Reshaping a minibinder against a HicB family antitoxin

The surface this binder covers consists of a helix, a neighbouring strand and short stretches of loop on a type II toxin-antitoxin system HicB family antitoxin from Aphanizomenonaceae. The helix mixes nonpolar side chains with glutamates, and the 64-residue minibinder meets it with strands and loops of its own. None of these binders has been made or tested, so all structures and binding effects are predictions.

Target sequence: MLSLEYYLSLKYPMSIYPEEDGGYTVMIPDLPGCMIQGDNLEEAIENINEARELWIETVYCSGKQQIHTKTYQRWFSLDMRKLAINQALSKRNEVELIKDENTGLKMENERLKIEVEKLRMEMVYKRS

Starting binder sequence: SRIPAFAIYDQGKNVVRIKTKDGKRFIIKMEKKFILPEDAFKEVERIVNELGYRLLFWDFLPEN

Co-folded model of the target and the binder:
Amino acid sequence: MLSLEYYLSLKYPMSIYPEEDGGYTVMIPDLPGCMIQGDNLEEAIENINEARELWIETVYCSGKQQIHTKTYQRWFSLDMRKLAINQALSKRNEVELIKDENTGLKMENERLKIEVEKLRMEMVYKRS
Amino acid sequence: SRIPAFAIYDQGKNVVRIKTKDGKRFIIKMEKKFILPEDAFKEVERIVNELGYRLLFWDFLPEN
């Protein structure tokens, strides 16, 4: 038997609807009736997470309804391609950022090596 | 102004489960079973307001 903690750990897609008045409606389509309104997106996301937890707890404890465990299947054939492309771009950008930082560190190390050599040569020259 | 609360009425068990945004939880056995969602909503909202919270999320879980 699957535990409540298992269902609470599941990742469900959210639908976000900006409203004409500047607020947001957020819903979890796989959890029927799990929806929330908020004045800003950050608040709406916090509130839908609270609603999600309560929805799952209540349905689980009721014993009457199966909690949906499969998501994304119809939309994922197209969204998986876009997601994979964007994940690859994000990974590439992360690698480029690391390369830029590494290049900066290499340049700093080379500058320090040159400075140490200058000091070493100054010390040798003064002894002579 | 009031801290938000989230509530679901479980018709089968005749309980309302309440979570508040400041982290409190209430499980309240109702004195009578509600058949119509509107009736349950009115009583649950009254209870949430009496507890000092603002009802932000509501759902009715039917027994059938």

Each variant is built on the current lead, the best design so far, and compared with it. Replacements are always in the binder, and the starting design is the first lead.

The first replacement is Asp10 to Asn, on the first strand, where the aspartate only grazes target Thr58 and Ser62. The variant shows greatly reduced predicted binding. It has no reliable placement on the target. Such faint contacts do not explain the loss, but Asn is nearly the same size as Asp, so the negative charge may matter.

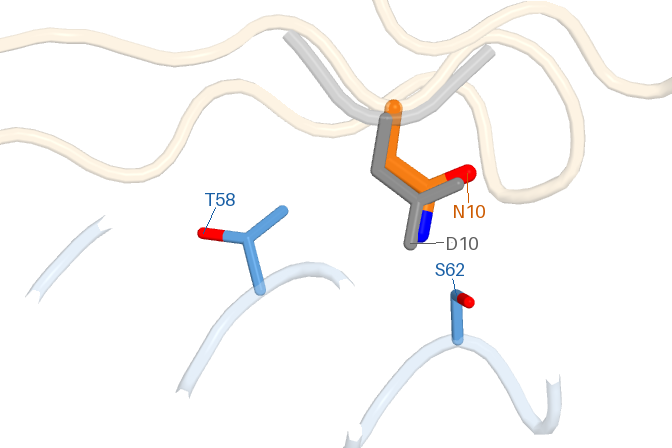
Asp10 to Asn near target Thr58 and Ser62, with the old side chain gray, the new one orange and target residues blue. Here and below, any dashes link polar atoms that lie close in one sampled model; the text counts only contacts that most of the models share.

Arg17 to Ile changes a second-strand residue that lies against target Thr58 and Cys61. Predicted binding after this replacement is reduced. Ile keeps only the Thr58 contact. Elsewhere, binder Lys13 leaves target Ser62, binder Lys19 leaves target Leu54, and binder Pro62 loses its backbone hydrogen bond to target Lys64. The longer arginine probably helps seat this end of the interface.

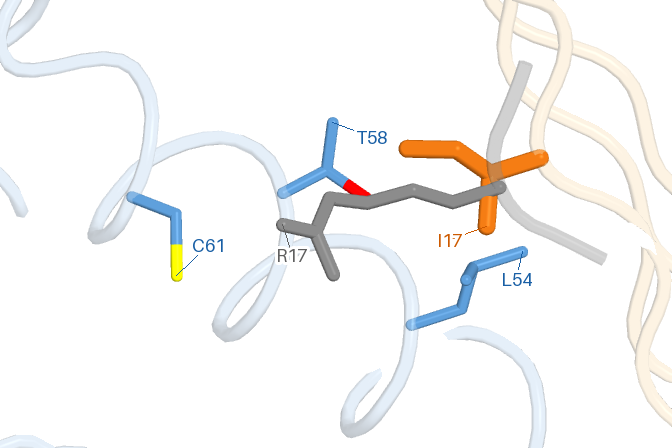
Arg17 to Ile, with target Leu54, Thr58 and Cys61.

Asp10 to Arg reverses the charge at the position that brushes target Thr58 and Ser62. The predicted outcome, compared with the current lead, is a large loss. No dependable bound arrangement emerges. Both Asn and Arg remove the acid, which may be needed to balance the binder's many basic residues.

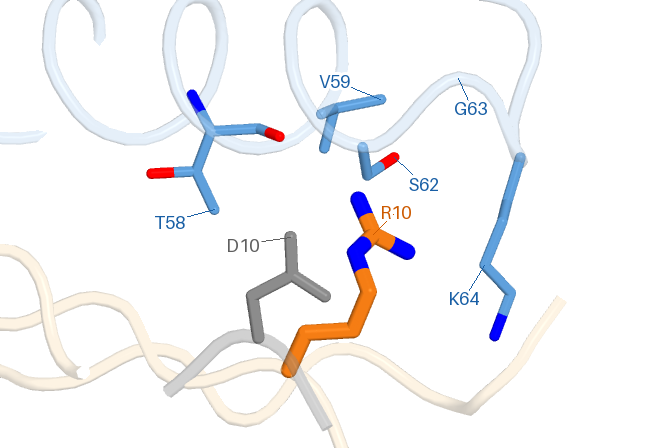
Asp10 to Arg, overlaid on the lead's pose, near target Thr58, Ser62 and Lys64.

The next variant pairs Ala7 to Phe with Leu61 to Pro. The alanine hardly reaches target Leu54, while the leucine, on the fourth strand, rests on target Thr58 and Val59. In sum, the pair is a major predicted setback. The binder's position becomes uncertain. Proline removes a backbone hydrogen-bond donor and phenylalanine adds considerable bulk, so either could distort the strands.

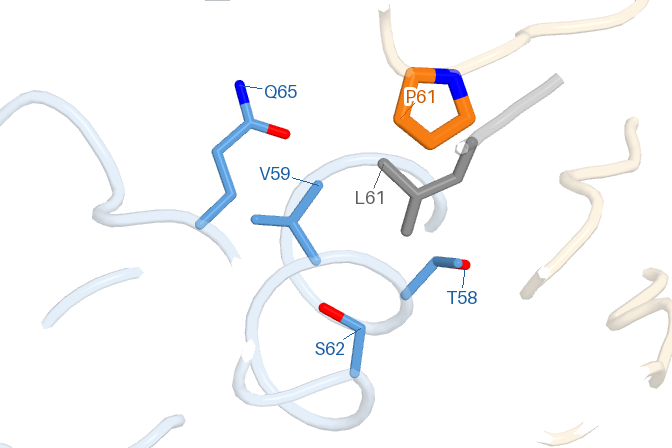
Leu61 to Pro, overlaid on the lead's pose, near target Thr58 and Val59.

Phe57 to Val alters a fourth-strand residue whose ring covers Cys34, Met35 and Ile36 on the target's strand and Ala51 on its helix. With this replacement applied, binding is expected to fall sharply. No convincing complex is found. Valine is probably too short to span the target's strand and helix.

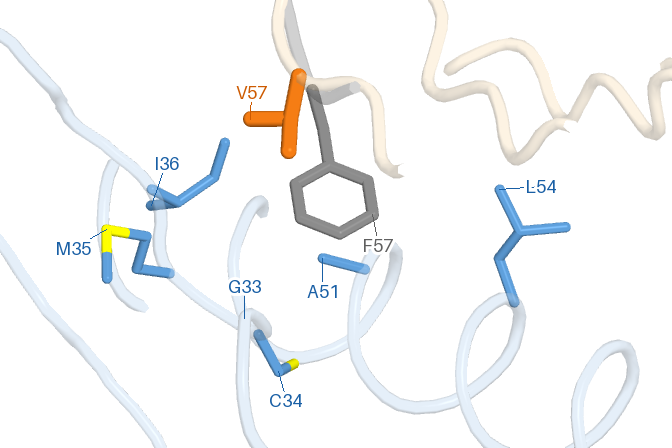
Phe57 to Val, overlaid on the lead's pose, with target Cys34, Met35, Ile36 and Ala51.

Arg17 to Ala comes with Lys21 to Pro. The arginine touches target Thr58 and Cys61, and the lysine, in a loop, forms a salt bridge with target Glu46 and a hydrogen bond with target Asn47. This variant shows far weaker predicted binding. It cannot be placed with confidence, perhaps because it gives up holds on both ends of the target helix at once.

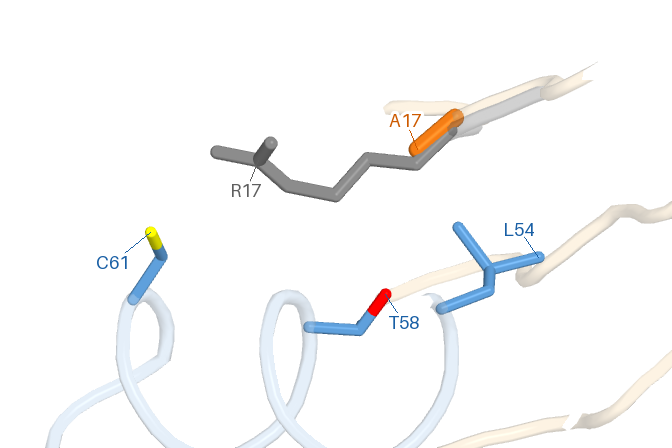
Arg17 to Ala, overlaid on the lead's pose, near target Thr58 and Cys61.

Phe6 to Leu and Leu56 to His change two residues that meet target Asn47, with the phenylalanine also lying over target Glu50 and Ala51. Modelled binding afterward is much reduced. The bound geometry is unresolved. A smaller side chain at one site and a more polar one at the other plausibly weaken packing on the helix, though their effects cannot be separated.

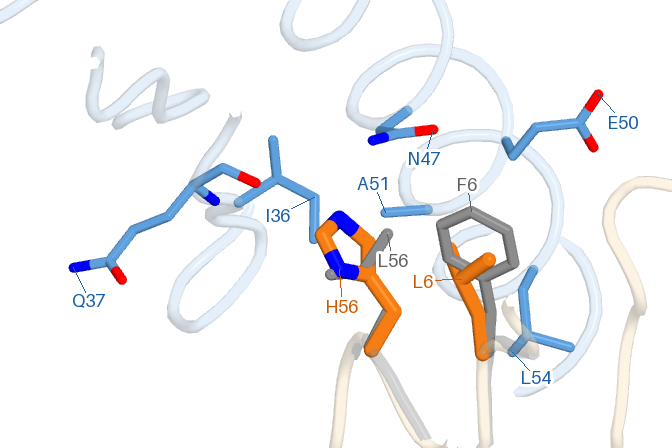
Phe6 to Leu and Leu56 to His, overlaid on the lead's pose, with target Asn47, Glu50 and Ala51.

Phe6 to Asn, on its own, replaces the first-strand ring that covers target Asn47, Glu50 and Ala51. Against the current lead, the computed outcome is a heavy loss. The binder finds no well-defined seat. This isolates position 6 and suggests that a small polar amide cannot stand in for a broad nonpolar face.

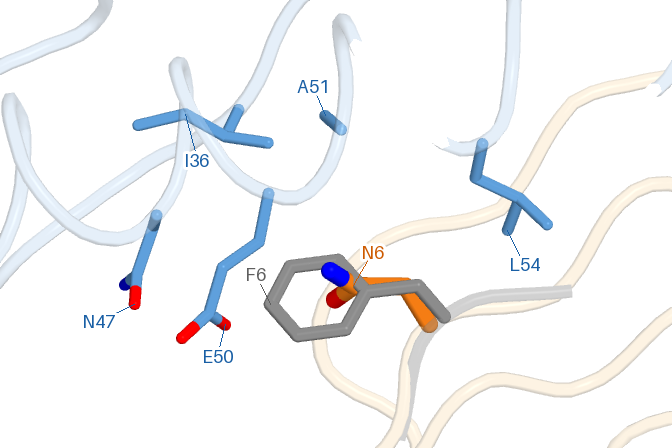
Phe6 to Asn, with target Asn47, Glu50 and Ala51.

Lys13 to Ser and Lys21 to Ser shorten two loop residues, the first touching target Ser62 and the second engaging target Glu46 and Asn47. Together they amount to a predicted setback. Neither serine holds a steady contact, although binder Phe57 gains one with target Leu54. Serine likely lacks the reach for these sites, and it cannot form a salt bridge.

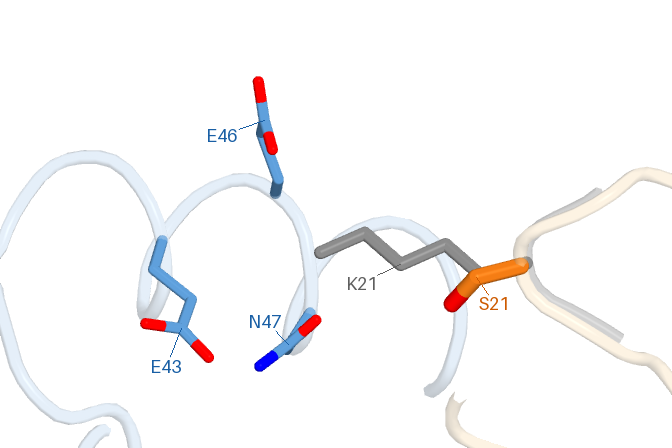
Lys21 to Ser, with target Glu43, Glu46 and Asn47.

Asp10 to Glu accompanies Leu61 to Met. The aspartate skims target Thr58 and Ser62, and the leucine sits on target Thr58 and Val59. With both applied, binding is predicted to be reduced. Glu now presses on target Thr58 and Met adds target Trp55, but binder Lys13, Arg17 and Pro62 lose their respective contacts with target Ser62, Cys61 and Lys64. Longer side chains may gain local contacts while nudging their neighbours away.

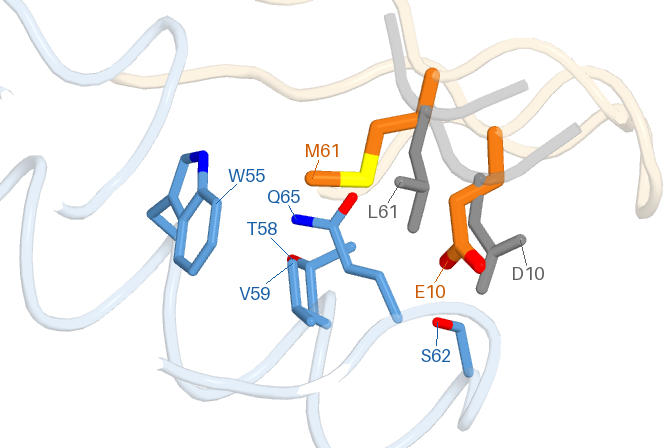
Leu61 to Met and Asp10 to Glu, with target Trp55, Thr58, Val59 and Ser62.

Asp59 to Tyr changes a fourth-strand residue in only glancing contact with target Pro32, Gly33 and Trp55. The variant shows improved predicted binding. Tyrosine settles against all three and hydrogen-bonds to the backbone of target Pro32. Its ring probably suits the nonpolar faces of proline and tryptophan better than a short, charged side chain does. This variant becomes the current lead.

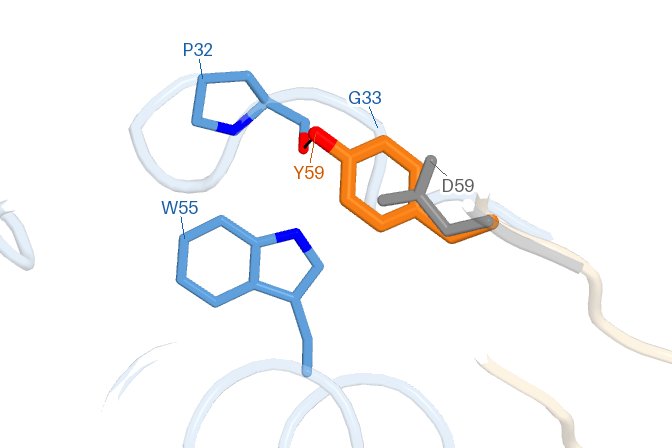
Asp59 to Tyr, with target Pro32, Gly33 and Trp55.

Phe6 to Val and Tyr59 to Ala replace the ring on target Asn47, Glu50 and Ala51 and the ring on target Pro32, Gly33 and Trp55. Predicted binding after these replacements is far lower. No trustworthy placement remains. Losing aromatic surface at both sites is the likely cause, consistent with the earlier single replacements at each.

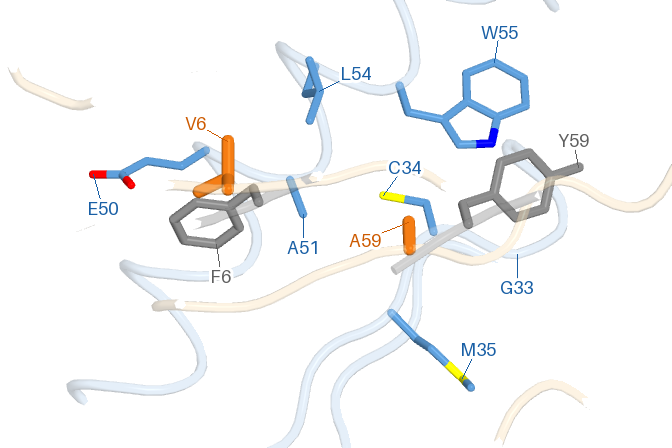
Phe6 to Val and Tyr59 to Ala, with target Gly33, Glu50, Ala51 and Trp55.

Ile3 to Thr, in a loop, and Val15 to Ile, on the second strand, involve residues with no lasting target contact. Relative to the current lead, the predicted outcome is a gain. Neither new residue engages the target steadily, so contacts do not explain it, although an effect on the binder's own fold is possible. Both replacements are carried forward.

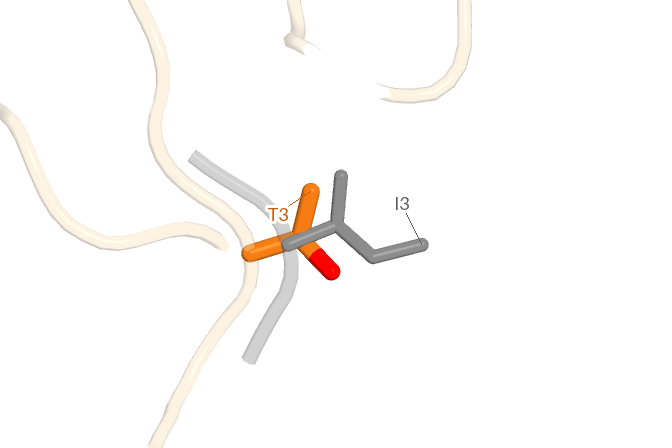
Ile3 to Thr, with no target residue near enough to be drawn.

Phe57 to His is combined with Glu63 to Phe. In the current lead, the phenylalanine contacts target Cys34, Ile36 and Ala51, while the loop glutamate just brushes target Lys64. Overall, this is a severe predicted setback. The complex is poorly defined. Histidine may be too polar for this largely nonpolar patch, but the change at position 63 could also contribute.

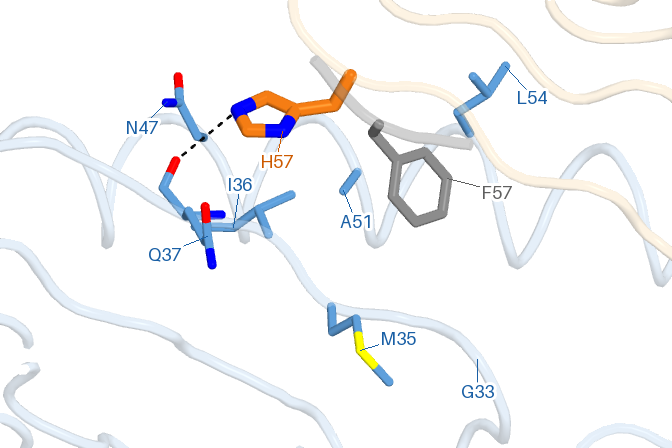
Phe57 to His, with target Met35, Ile36 and Ala51.

Lys13 to Glu is paired with Leu61 to Met. The lysine now hydrogen-bonds to the backbone of target Cys61, and the leucine rests on target Thr58 and Val59. With these applied, binding is expected to drop steeply. Met keeps both contacts, but Glu makes no steady one, and binder Tyr59 loses its hydrogen bond to target Pro32. Glutamate cannot donate lysine's hydrogen bond and may be repelled by the acidic helix, though methionine may share the blame.

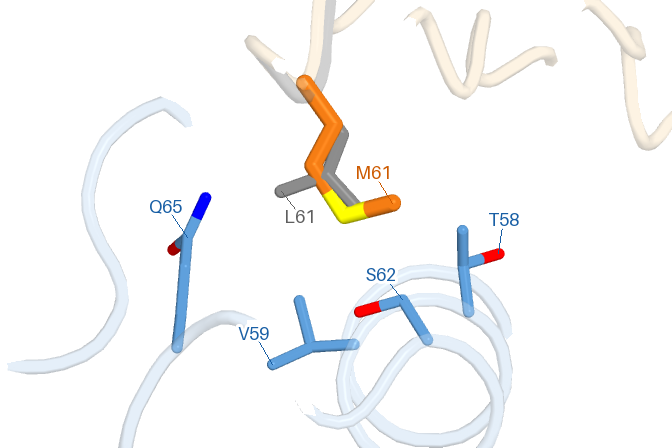
Leu61 to Met, with target Thr58 and Val59.

Lys21 to Val and Leu56 to Lys change two partners of target Asn47, of which the lysine also pairs with target Glu46. The variant shows much poorer predicted binding. Its position on the target is unclear. Valine cannot keep the salt bridge, and a charge at position 56 may be costly where leucine provided nonpolar packing.

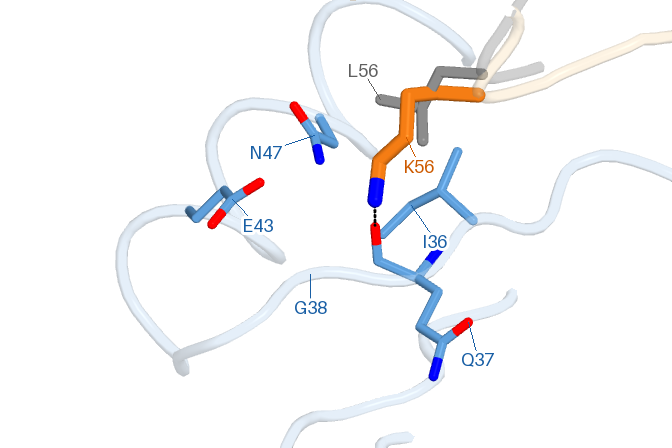
Leu56 to Lys, with target Ile36, Glu43 and Asn47.

Leu61 to Thr and Glu63 to Asp shorten the residue on target Thr58 and Val59 and the one grazing target Lys64. Computed binding after the pair is greatly reduced. No reliable bound structure results. Lost leucine packing is a plausible cause, given how little the glutamate touches, but neither replacement is tried alone.

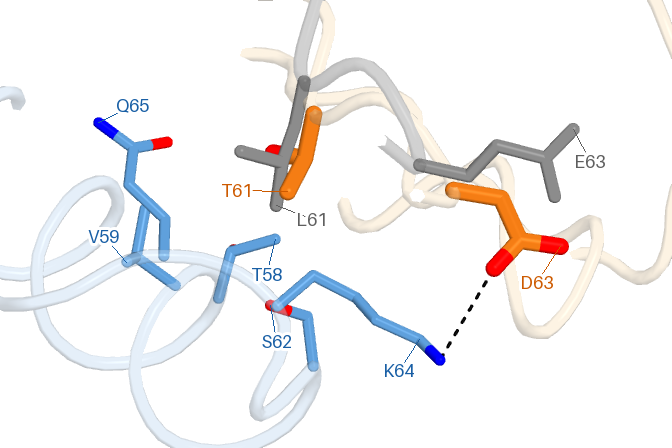
Leu61 to Thr and Glu63 to Asp, with target Thr58, Val59 and Lys64.

Leu36 to Asp comes with Phe57 to Tyr. The leucine, in a loop, has no stable target contact, and the phenylalanine lies on target Cys34, Ile36 and Ala51. Compared with the current lead, the predicted outcome is a gain. Tyrosine keeps those contacts, also touches target Met35, and hydrogen-bonds to the backbone of target Gly33. Adding a hydroxyl while keeping the ring probably helps, although the new aspartate may contribute too. Both replacements are kept.

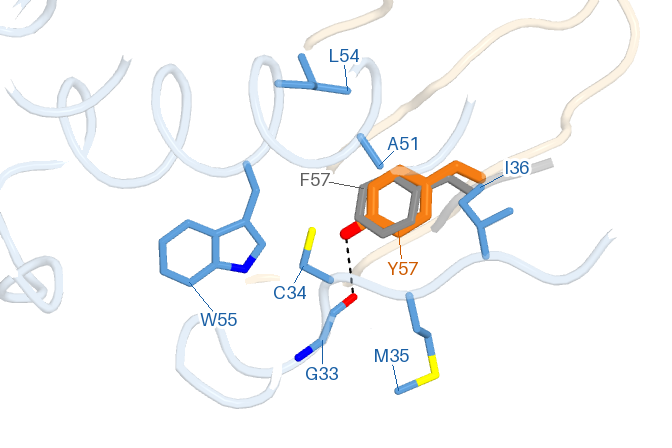
Phe57 to Tyr, with target Gly33, Cys34, Met35, Ile36 and Ala51.

This variant is the best design overall, carrying Ile3 to Thr, Val15 to Ile, Leu36 to Asp, Phe57 to Tyr and Asp59 to Tyr. It is predicted to bind far better than the starting design, with a confidently modelled interface.

Final binder sequence: SRTPAFAIYDQGKNIVRIKTKDGKRFIIKMEKKFIDPEDAFKEVERIVNELGYRLLYWYFLPEN

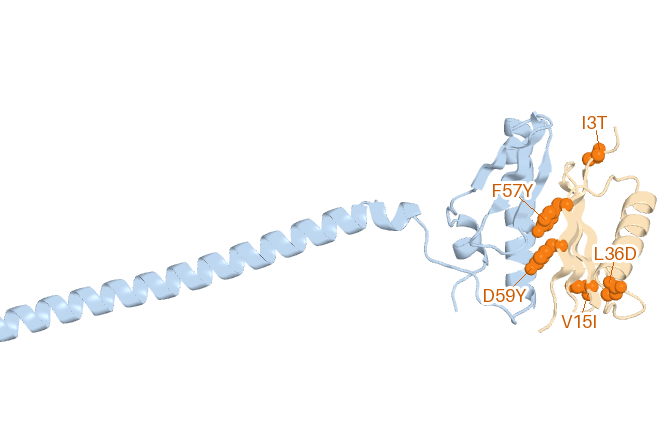
The final complex, with the target pale blue, the binder pale orange and side chains that differ from the start as orange spheres.

Against this target, the predictions favor an aromatic centre: binder Phe6 on the target helix around Ala51, Tyr57 spanning the target's strand and helix, and Tyr59 against target Pro32 and Trp55. Both tyrosines also hydrogen-bond to the backbone of the target's loop. Binder Ile8, which is never varied, and Leu56 and Leu61 extend the nonpolar packing along the helix.

Around that centre, the predictions favor long, basic side chains, with binder Lys13 and Arg17 near the end of the helix and Lys21 on target Glu46. Binder Lys19 and Arg25, also never varied, pair with other helix glutamates. Asp10 is best retained despite its faint contacts. The changes to avoid, several seen only in pairs, are shrinking the aromatic rings, shortening the basic residues or reversing their charge, putting polar residues in place of the interface leucines, and introducing proline at contact positions. Methionine at position 61 also appears only in variants with weaker predicted binding, even where it adds a contact.